Nanobody substitutions against a STAS domain protein

The surface this nanobody covers is formed almost entirely by helices, and it mixes hydrophobic side chains with basic and acidic ones. It belongs to the target, a STAS domain-containing protein from Gammaproteobacteria.

Target sequence: MNKGQIFVGETDGNYLIKMNGDVRVTLCASLNHYVERIFTNRNVKNVLVDLLETEGVDSTTLGLLTKLALSSKRLFGVAPLLFCDNPGILRTLESMSLDEIFSIIDQPSTASGVEGGLEELPCDNCDEEEARRSVLEAHRLLVEINPQCEAEFIDLIHYLEDEVNKQF

Starting nanobody: QLQLVESGGGLVQAGGSLRLSCTASGSARGMGWFRQGPGKEREFVASIKLRNGRTYYVDSVKGRFTISRDNAKNTLYLQMNSLKSEDTAVYYCAAMKLVNGYPSRHWGKGTRVTVSS

This is the structural model for those sequences.
Amino acid sequence: MNKGQIFVGETDGNYLIKMNGDVRVTLCASLNHYVERIFTNRNVKNVLVDLLETEGVDSTTLGLLTKLALSSKRLFGVAPLLFCDNPGILRTLESMSLDEIFSIIDQPSTASGVEGGLEELPCDNCDEEEARRSVLEAHRLLVEINPQCEAEFIDLIHYLEDEVNKQF
Amino acid sequence: QLQLVESGGGLVQAGGSLRLSCTASGSARGMGWFRQGPGKEREFVASIKLRNGRTYYVDSVKGRFTISRDNAKNTLYLQMNSLKSEDTAVYYCAAMKLVNGYPSRHWGKGTRVTVSS
């Protein structure tokens, strides 16, 4: 698999998040910051997530995409669009109910409309505390929506809660 | 507000069967069953995705329990066969809906299942 990259762009309130390769937790703080930036003090018209060149996503990325979709519905009243035609990635999205919160287009005939202006999100080592908070937030959301996953993630969630000084 | 009403609990001998029902007063994105045995934490038992009908089960009940839904009646079922004493618990119906864009899990009052040996 190719190393994961996330590219972002905005045109007139239309946001694009494009994910290439194997997107992993190392990008989670940057992604979470961008997701939060979309929703603060902006007139957002549409959000599009492009997974056409995505080869893998981890559970943290799925949780942050869940956050994006739920916030988009709350703030804008619409489900965001998601482009994906890879059967493996589609099965992964469906296993975590993203097909219920995104409008998934598996045979897209339209371009994203945001080209040439894309910016790569940094993969640099972010603040470890911010990364831990993003991972914790992502997995809490996944378990809330997907109760069948609770046993899989509960030890990770408890570990991260302890790291945020919930216990000594 | 979403209300969940369970029925079908009771006392049954080991090896017996029960069918639990849960009627919802409104729409939800997903529904399932949890249980809480004596001295234990509430645990996941089974769920069903409402869009595609896919079902999930905790390993200890696979092959013995079947979750299903009647969309026209807005009713969730749990068919429990080959019951064991360790299945003794209060069974809760649960539903998830979005409240102001945030996931919110709603619980029924529970129905008691006691499996005697």
């Amino acid at each position: 698999m190719n190393k994961g990259q996330i590219f972002v762009g905005e045109t007139d309130g239309n946001y694009l998040i494009k994910m290439n390769g194997d997107v992993r937790v190392t990008l989670c703080a940057s992604l979470n910051h961008y997701v939060e930036r979309i929703f603060t003090n902006r007139n957002v018209k549409n959000v599009l997530v492009d997974l056409l060149e995505t080869e893998g996503v981890d559970s943290t990325t799925l949780g942050l995409l869940t956050k994006l979709a739920l916030s988009s519905k709350r703030l804008f009243g619409v489900a965001p669009l998601l482009f994906c035609d890879n059967p493996g990635i589609l099965r992964t999205l469906e296993s975590m109910s993203l097909d219920e919160i995104f409008s998934i287009i598996d045979q897209p005939s339209t371009a994203s409309g945001v080209e040439g202006g894309l910016e790569e999100l940094p993969c640099d080592n972010c603040d470890e505390e911010e990364a831990r908070r993003s991972v914790l937030e992502a997995h809490r959301l996944l378990v809330e929506i997907n109760p069948q996953c609770e046993a899989e993630f509960i030890d990770l969630i408890h570990y991260l809660e302890d790291e945020v000084n919930k216990q000594f | 507000q979403l209300q969940l009403v369970e029925s079908g609990g009771g006392l049954v001998q080991a090896g017996g069967s029960l069918r639990l029902s849960c009627t919802a007063s409104g729409s939800a994105r997903g529904m399932g069953w949890f249980r809480q045995g004596p001295g234990k934490e509430r645990e996941f038992v089974a769920s069903i995705k409402l869009r595609n009908g896919r079902t999930y089960y905790v390993d200890s009940v696979k092959g013995r329990f079947t979750i299903s839904r009647d969309n026209a009646k807005n009713t969730l079922y749990l068919q429990m066969n080959s019951l064991k004493s360790e299945d003794t618990a209060v069974y809760y119906c649960a539903a998830m809906k979005l409240v102001n864009g945030y996931p919110s899990r709603h619980w029924g009052k529970g129905t008691r299942v006691t499996v005697s040996s």

All structures and binding effects here come from computation, not measurement. Numbering runs sequentially along each chain and follows no antibody scheme. Each variant makes one substitution in the incumbent, the best design so far, and is compared with it.

Hypothetically, would R to N at position 29 make this nanobody worse at binding the target or better?

Prediction: Much better, and the variant becomes the incumbent. In CDR1, the first binding loop, R29 only grazes the target's E100 and I101, and N29 makes no steady contact. Elsewhere, binder Y102 loses a hydrogen bond to target R74, and binder P103 stops touching target L141. The long arginine may fit poorly here, but the contacts do not explain the gain.

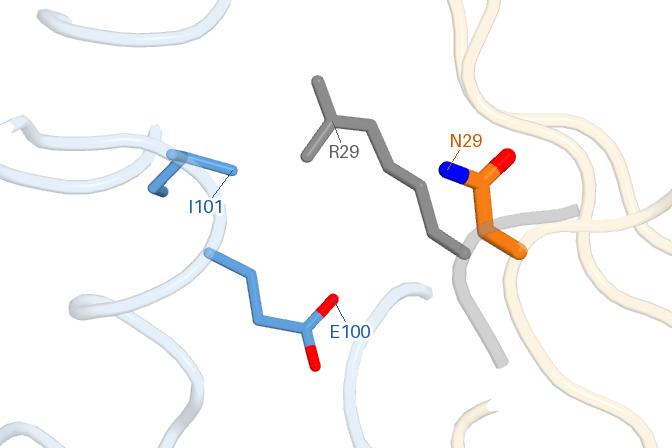
R to N at position 29, with the old side chain gray, the new one orange, and target E100 and I101 blue. Here and below, any dashes link polar atoms that lie close in one sampled model; a bond that most other predictions lack is treated as absent in the text.

How does P to Y at position 103 affect recognition of the target?

Prediction: Recognition looks essentially the same, so the incumbent stays. P103, in the third binding loop, CDR3, rests against the target's L70, E144 and I145. Tyrosine keeps the latter two contacts and gives up L70 at no evident cost.

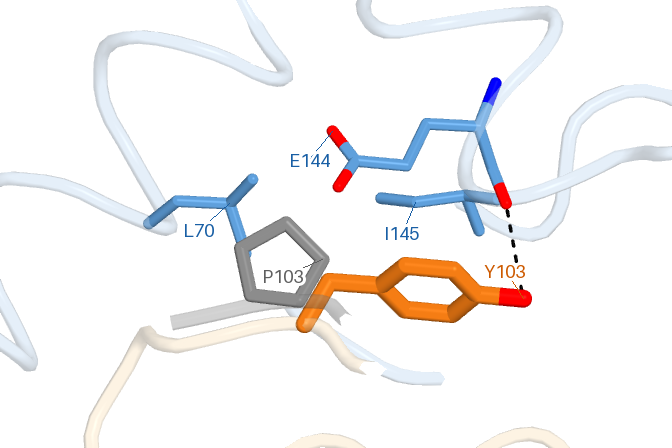
P to Y at position 103, with target L70, E144 and I145.

Is the variant with N to Q at position 100 better, worse or a tie?

Prediction: A tie, and the binder keeps N100. This CDR3 asparagine just brushes the target's K73 and R74. Glutamine offers the same amide on a longer stem and touches them just as lightly.

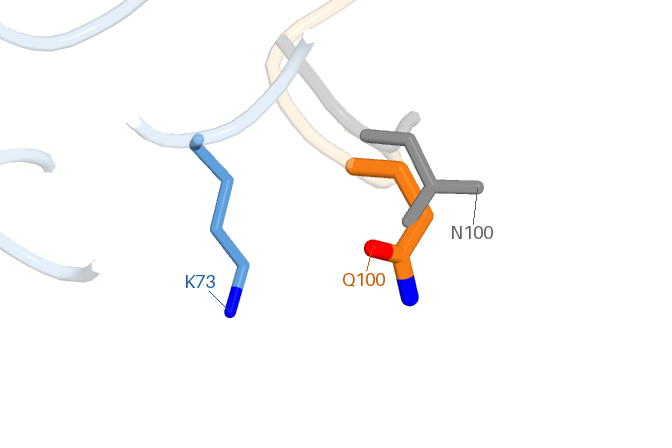
N to Q at position 100, with target K73.

Would M to A at position 96 weaken binding or strengthen it?

Prediction: Binding is far weaker, so methionine stays. Near the start of CDR3, M96 lies against the target's I145, whereas the alanine variant finds no reliable binding position. A lone methyl group probably leaves a gap at this hydrophobic contact.

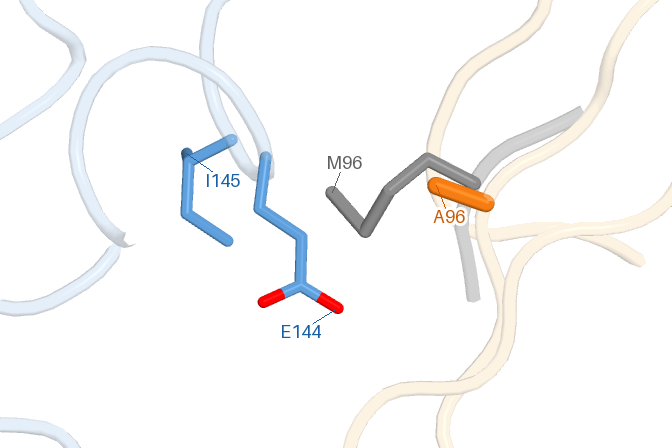
M to A at position 96, overlaid on the incumbent's pose, with target E144 and I145.

What does G to D at position 101 do to recognition?

Prediction: Recognition suffers greatly, and the substitution is dropped. G101 in CDR3 skims the target's L70, K73 and R74. Aspartate presses against K73 and R74 and hydrogen-bonds to the R74 backbone, while binder P103 regains target L141. These added contacts do not explain the loss, and they show that an acid beside basic residues need not help.

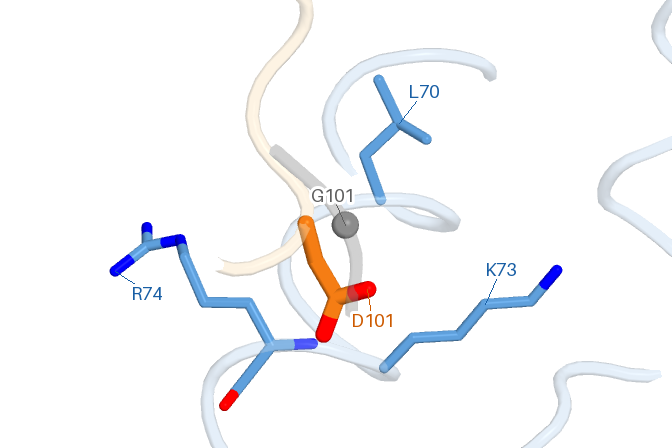
G to D at position 101, with target L70, K73 and R74.

Which tag fits P to L at position 103: better, worse or tie?

Prediction: Tie, leaving the incumbent in place. Leucine covers the target's L70, E144 and I145 as proline does. Binder R51 also gains packing and a salt bridge with target D99, to no net benefit. Since tyrosine ties too, proline's rigid ring seems dispensable.

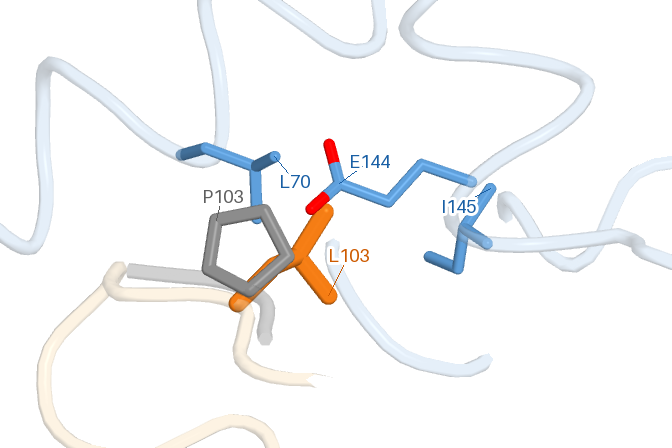
P to L at position 103, with target L70, E144 and I145.

Would the nanobody bind worse or better with G to V at position 101?

Prediction: Far worse, so glycine remains. Where glycine sits lightly beside the target's L70, K73 and R74, valine leaves the binder without a convincing placement. Its branching close to the backbone may crowd the site or distort the loop.

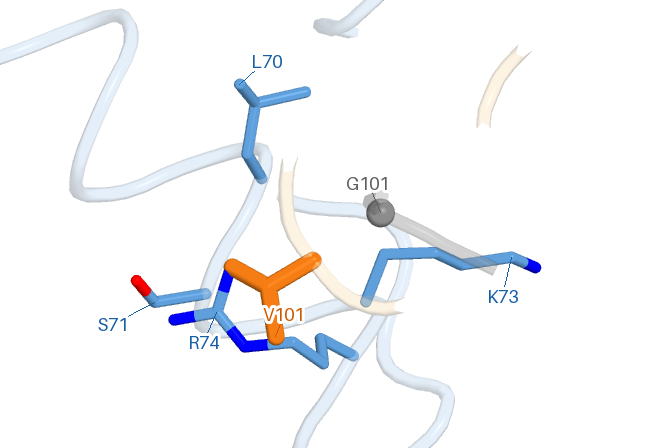
G to V at position 101, overlaid on the incumbent's pose, with target L70, S71, K73 and R74.

How does recognition respond to G to L at position 101?

Prediction: It suffers badly, and the incumbent holds. Glycine's light touch on target L70, K73 and R74 again gives way to an uncertain complex. Leucine branches farther out than valine, so branching next to the backbone cannot be the whole explanation.

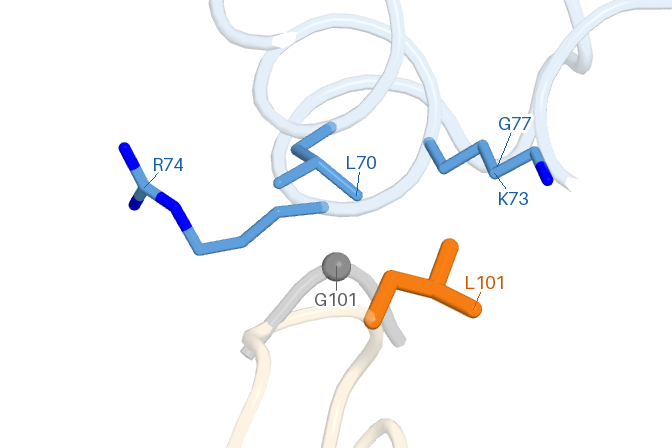
G to L at position 101, with target L70, K73, R74 and G77.

Better, worse or tie: where does G to F at position 101 fall?

Prediction: Tie, and glycine is kept. Phenylalanine lies against the target's K73 and R74, which glycine hardly reaches, and forms a backbone hydrogen bond with R74. Binder P103 trades target L70 for L141, and binder R105 gains a backbone hydrogen bond with target E144. Size alone therefore does not govern this position. Perhaps a flat ring against long basic side chains repays a cost of replacing glycine that aspartate, valine and leucine cannot.

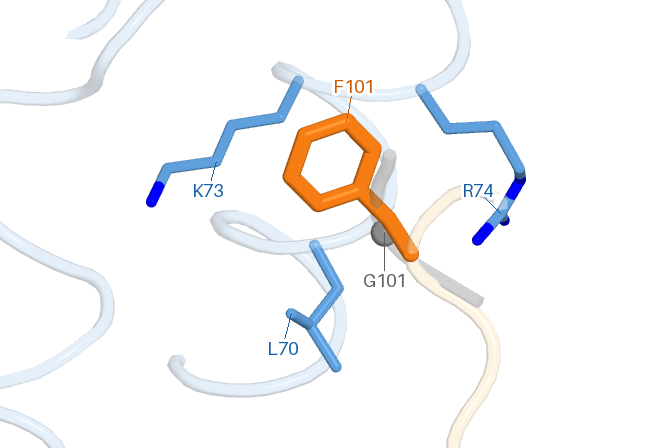
G to F at position 101, with target L70, K73 and R74.

Hypothetically, would R to D at position 105 make binding worse or better?

Prediction: Much worse, so arginine stays. Toward the end of CDR3, R105 hydrogen-bonds to the target backbone at V143 and E144, while the aspartate variant has no dependable pose. Aspartate is shorter and cannot donate such bonds from its side chain, and the target's E144 may also repel it.

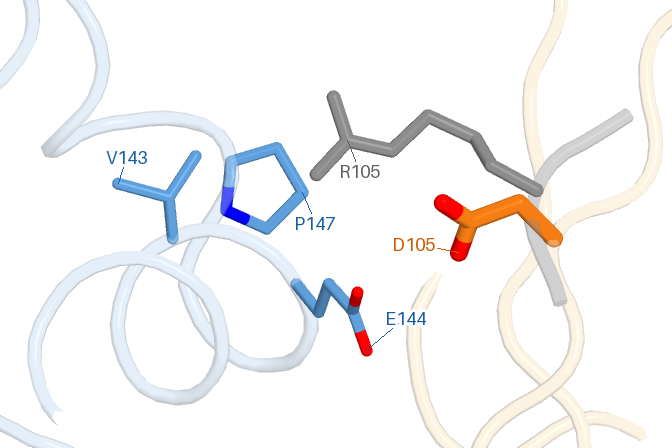
R to D at position 105, with target V143, E144 and P147.

What is the effect of N to L at position 100 on recognition?

Prediction: Recognition falls sharply, and the variant is set aside. Asparagine has only glancing contact with target K73 and R74, yet with similarly sized leucine the binder cannot be placed reliably. Given the glutamine tie, a polar amide may matter for the loop's shape or its exposure to water.

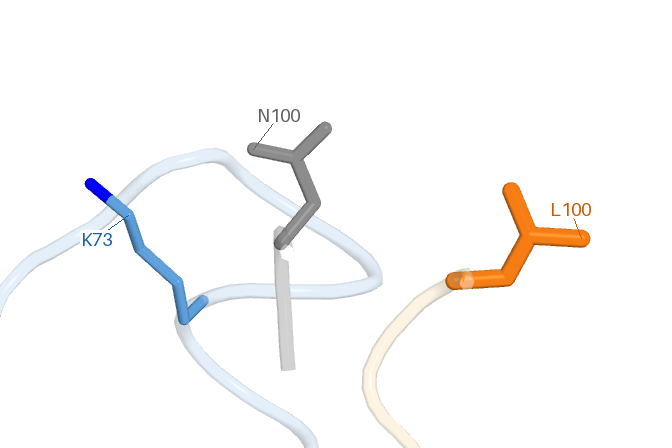
N to L at position 100, overlaid on the incumbent's pose, with target K73.

Does Y to L at position 56 rank as better, worse or a tie?

Prediction: Worse by a wide margin, so tyrosine is retained. Just past CDR2, the second binding loop, Y56 leans on the target's Q148. The leucine variant has no well-defined binding mode, which suggests that the glutamine is better matched by a broad ring with a polar tip.

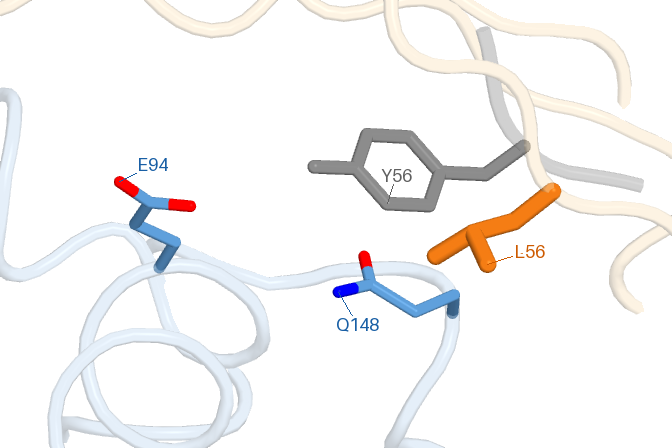
Y to L at position 56, with target E94 and Q148.

Would R to Y at position 51 make this a worse binder or a better one?

Prediction: Better, and this variant is the new incumbent. In CDR2, R51 scarcely reaches the target's E100. Tyrosine settles against target D99 and E100 and hydrogen-bonds to D99, while binder N29 gains a hydrogen bond to E100. A firm ring bearing a hydroxyl appears to suit this acidic patch more than a flexible positive charge does.

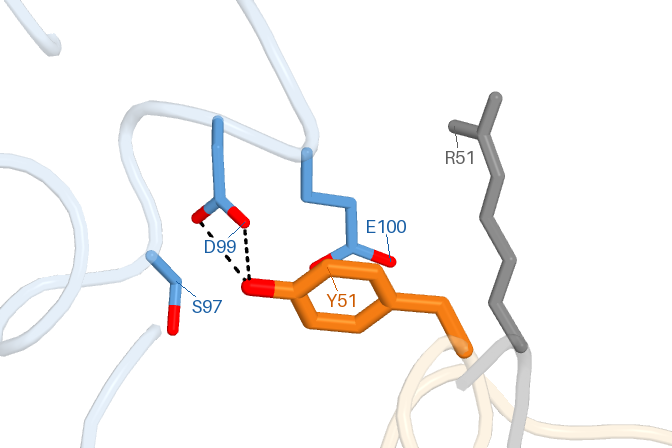
R to Y at position 51, with target S97, D99 and E100.

How well is the target recognised after L to I at position 98?

Prediction: About as well as before, so leucine stays. L98 in CDR3 meets the target's L70. Isoleucine keeps that contact and adds target I145, and binder N29 now packs against target E100. Either hydrophobic isomer seems adequate.

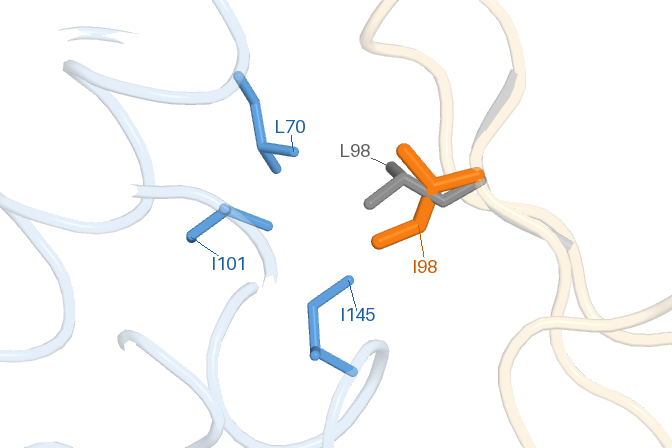
L to I at position 98, with target L70, I101 and I145.

Should Y to W at position 51 be tagged better, worse or tie?

Prediction: Far worse, and Y51 is carried forward. Tyrosine's packing on target D99 and E100 and its hydrogen bond to D99 give way to an unreliable pose. Tryptophan is larger and lacks the hydroxyl, so the site probably needs more than just an aromatic ring.

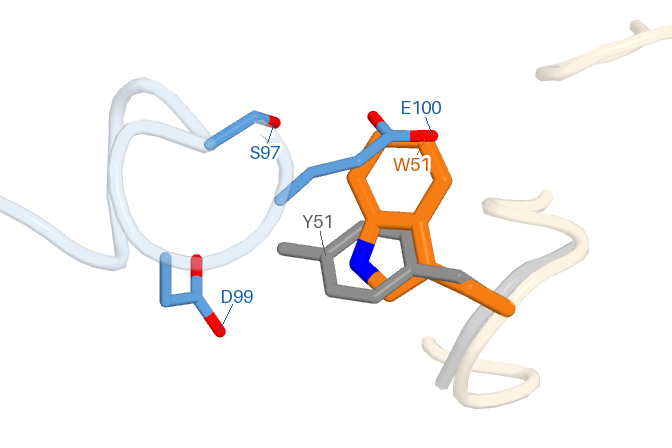
Y to W at position 51, overlaid on the incumbent's pose, with target S97, D99 and E100.

Would binding be worse or better with N to F at position 100?

Prediction: Much worse, leaving the incumbent unchanged. Asparagine's faint contact with target K73 and R74 is replaced by no trustworthy arrangement. Both hydrophobic residues tried here fare poorly, which supports a preference for a polar side chain.

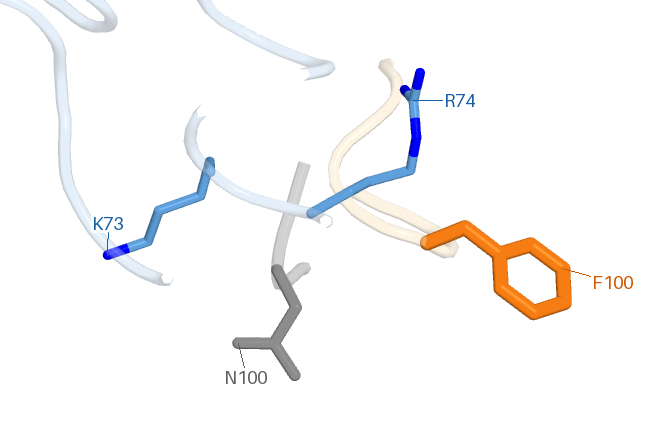
N to F at position 100, overlaid on the incumbent's pose, with target K73 and R74.

How does M to F at position 96 change recognition of the target?

Prediction: Recognition improves, and the variant takes over as incumbent. Methionine rests on the target's I145, whereas phenylalanine rests on its P147. Binder K49 gains a salt bridge with target E100 and loses hydrogen bonds to target S97 and N146. Aromatic rings often stack well on proline, and the alanine result also points to a need for hydrophobic bulk, though the salt bridge may contribute.

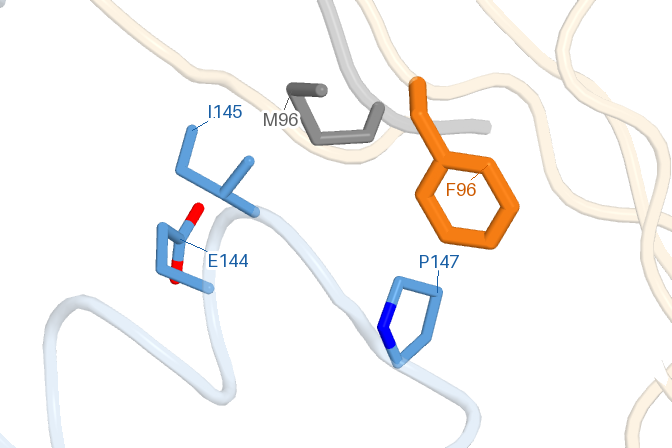
M to F at position 96, with target E144, I145 and P147.

The best design overall combines R to N at position 29, R to Y at position 51 and M to F at position 96. It is predicted to bind far better than the start, and its interface is modelled with confidence.

Final nanobody: QLQLVESGGGLVQAGGSLRLSCTASGSANGMGWFRQGPGKEREFVASIKLYNGRTYYVDSVKGRFTISRDNAKNTLYLQMNSLKSEDTAVYYCAAFKLVNGYPSRHWGKGTRVTVSS

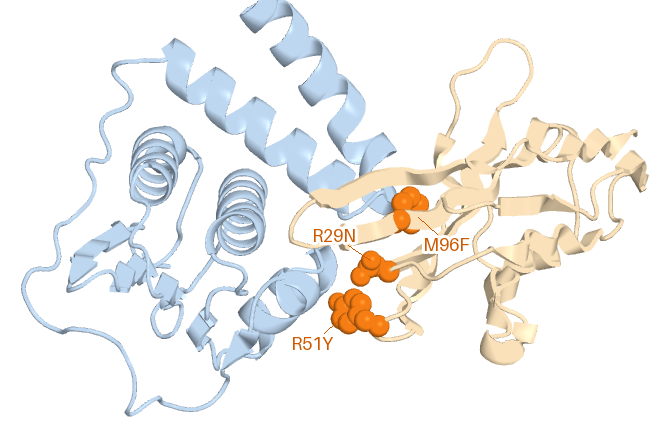
The whole final complex, with the target pale blue, the binder pale orange and the side chains that differ from the start as orange spheres.

Against the target's stretch from V143 to Q148, the predictions favor a binder with hydrophobic bulk at 96, preferably phenylalanine, tyrosine at 56, and arginine at 105 to hydrogen-bond to the backbone. At the target's acidic D99 and E100, they favor tyrosine at binder position 51 and asparagine over arginine at 29. Near the target's L70, K73 and R74, they favor leucine or isoleucine at binder position 98, an amide at 100, and glycine or phenylalanine at 101, while 103 accepts proline, leucine or tyrosine. The binder's F44, K49, R54 and Y102 also contact the target in the final model, but no variant tests them.

The predictions argue against alanine at 96, leucine at 56, tryptophan at 51, aspartate at 105, leucine or phenylalanine at 100, and aspartate, valine or leucine at 101. On this surface, neither an opposite charge nor an extra contact is enough to ensure better predicted binding.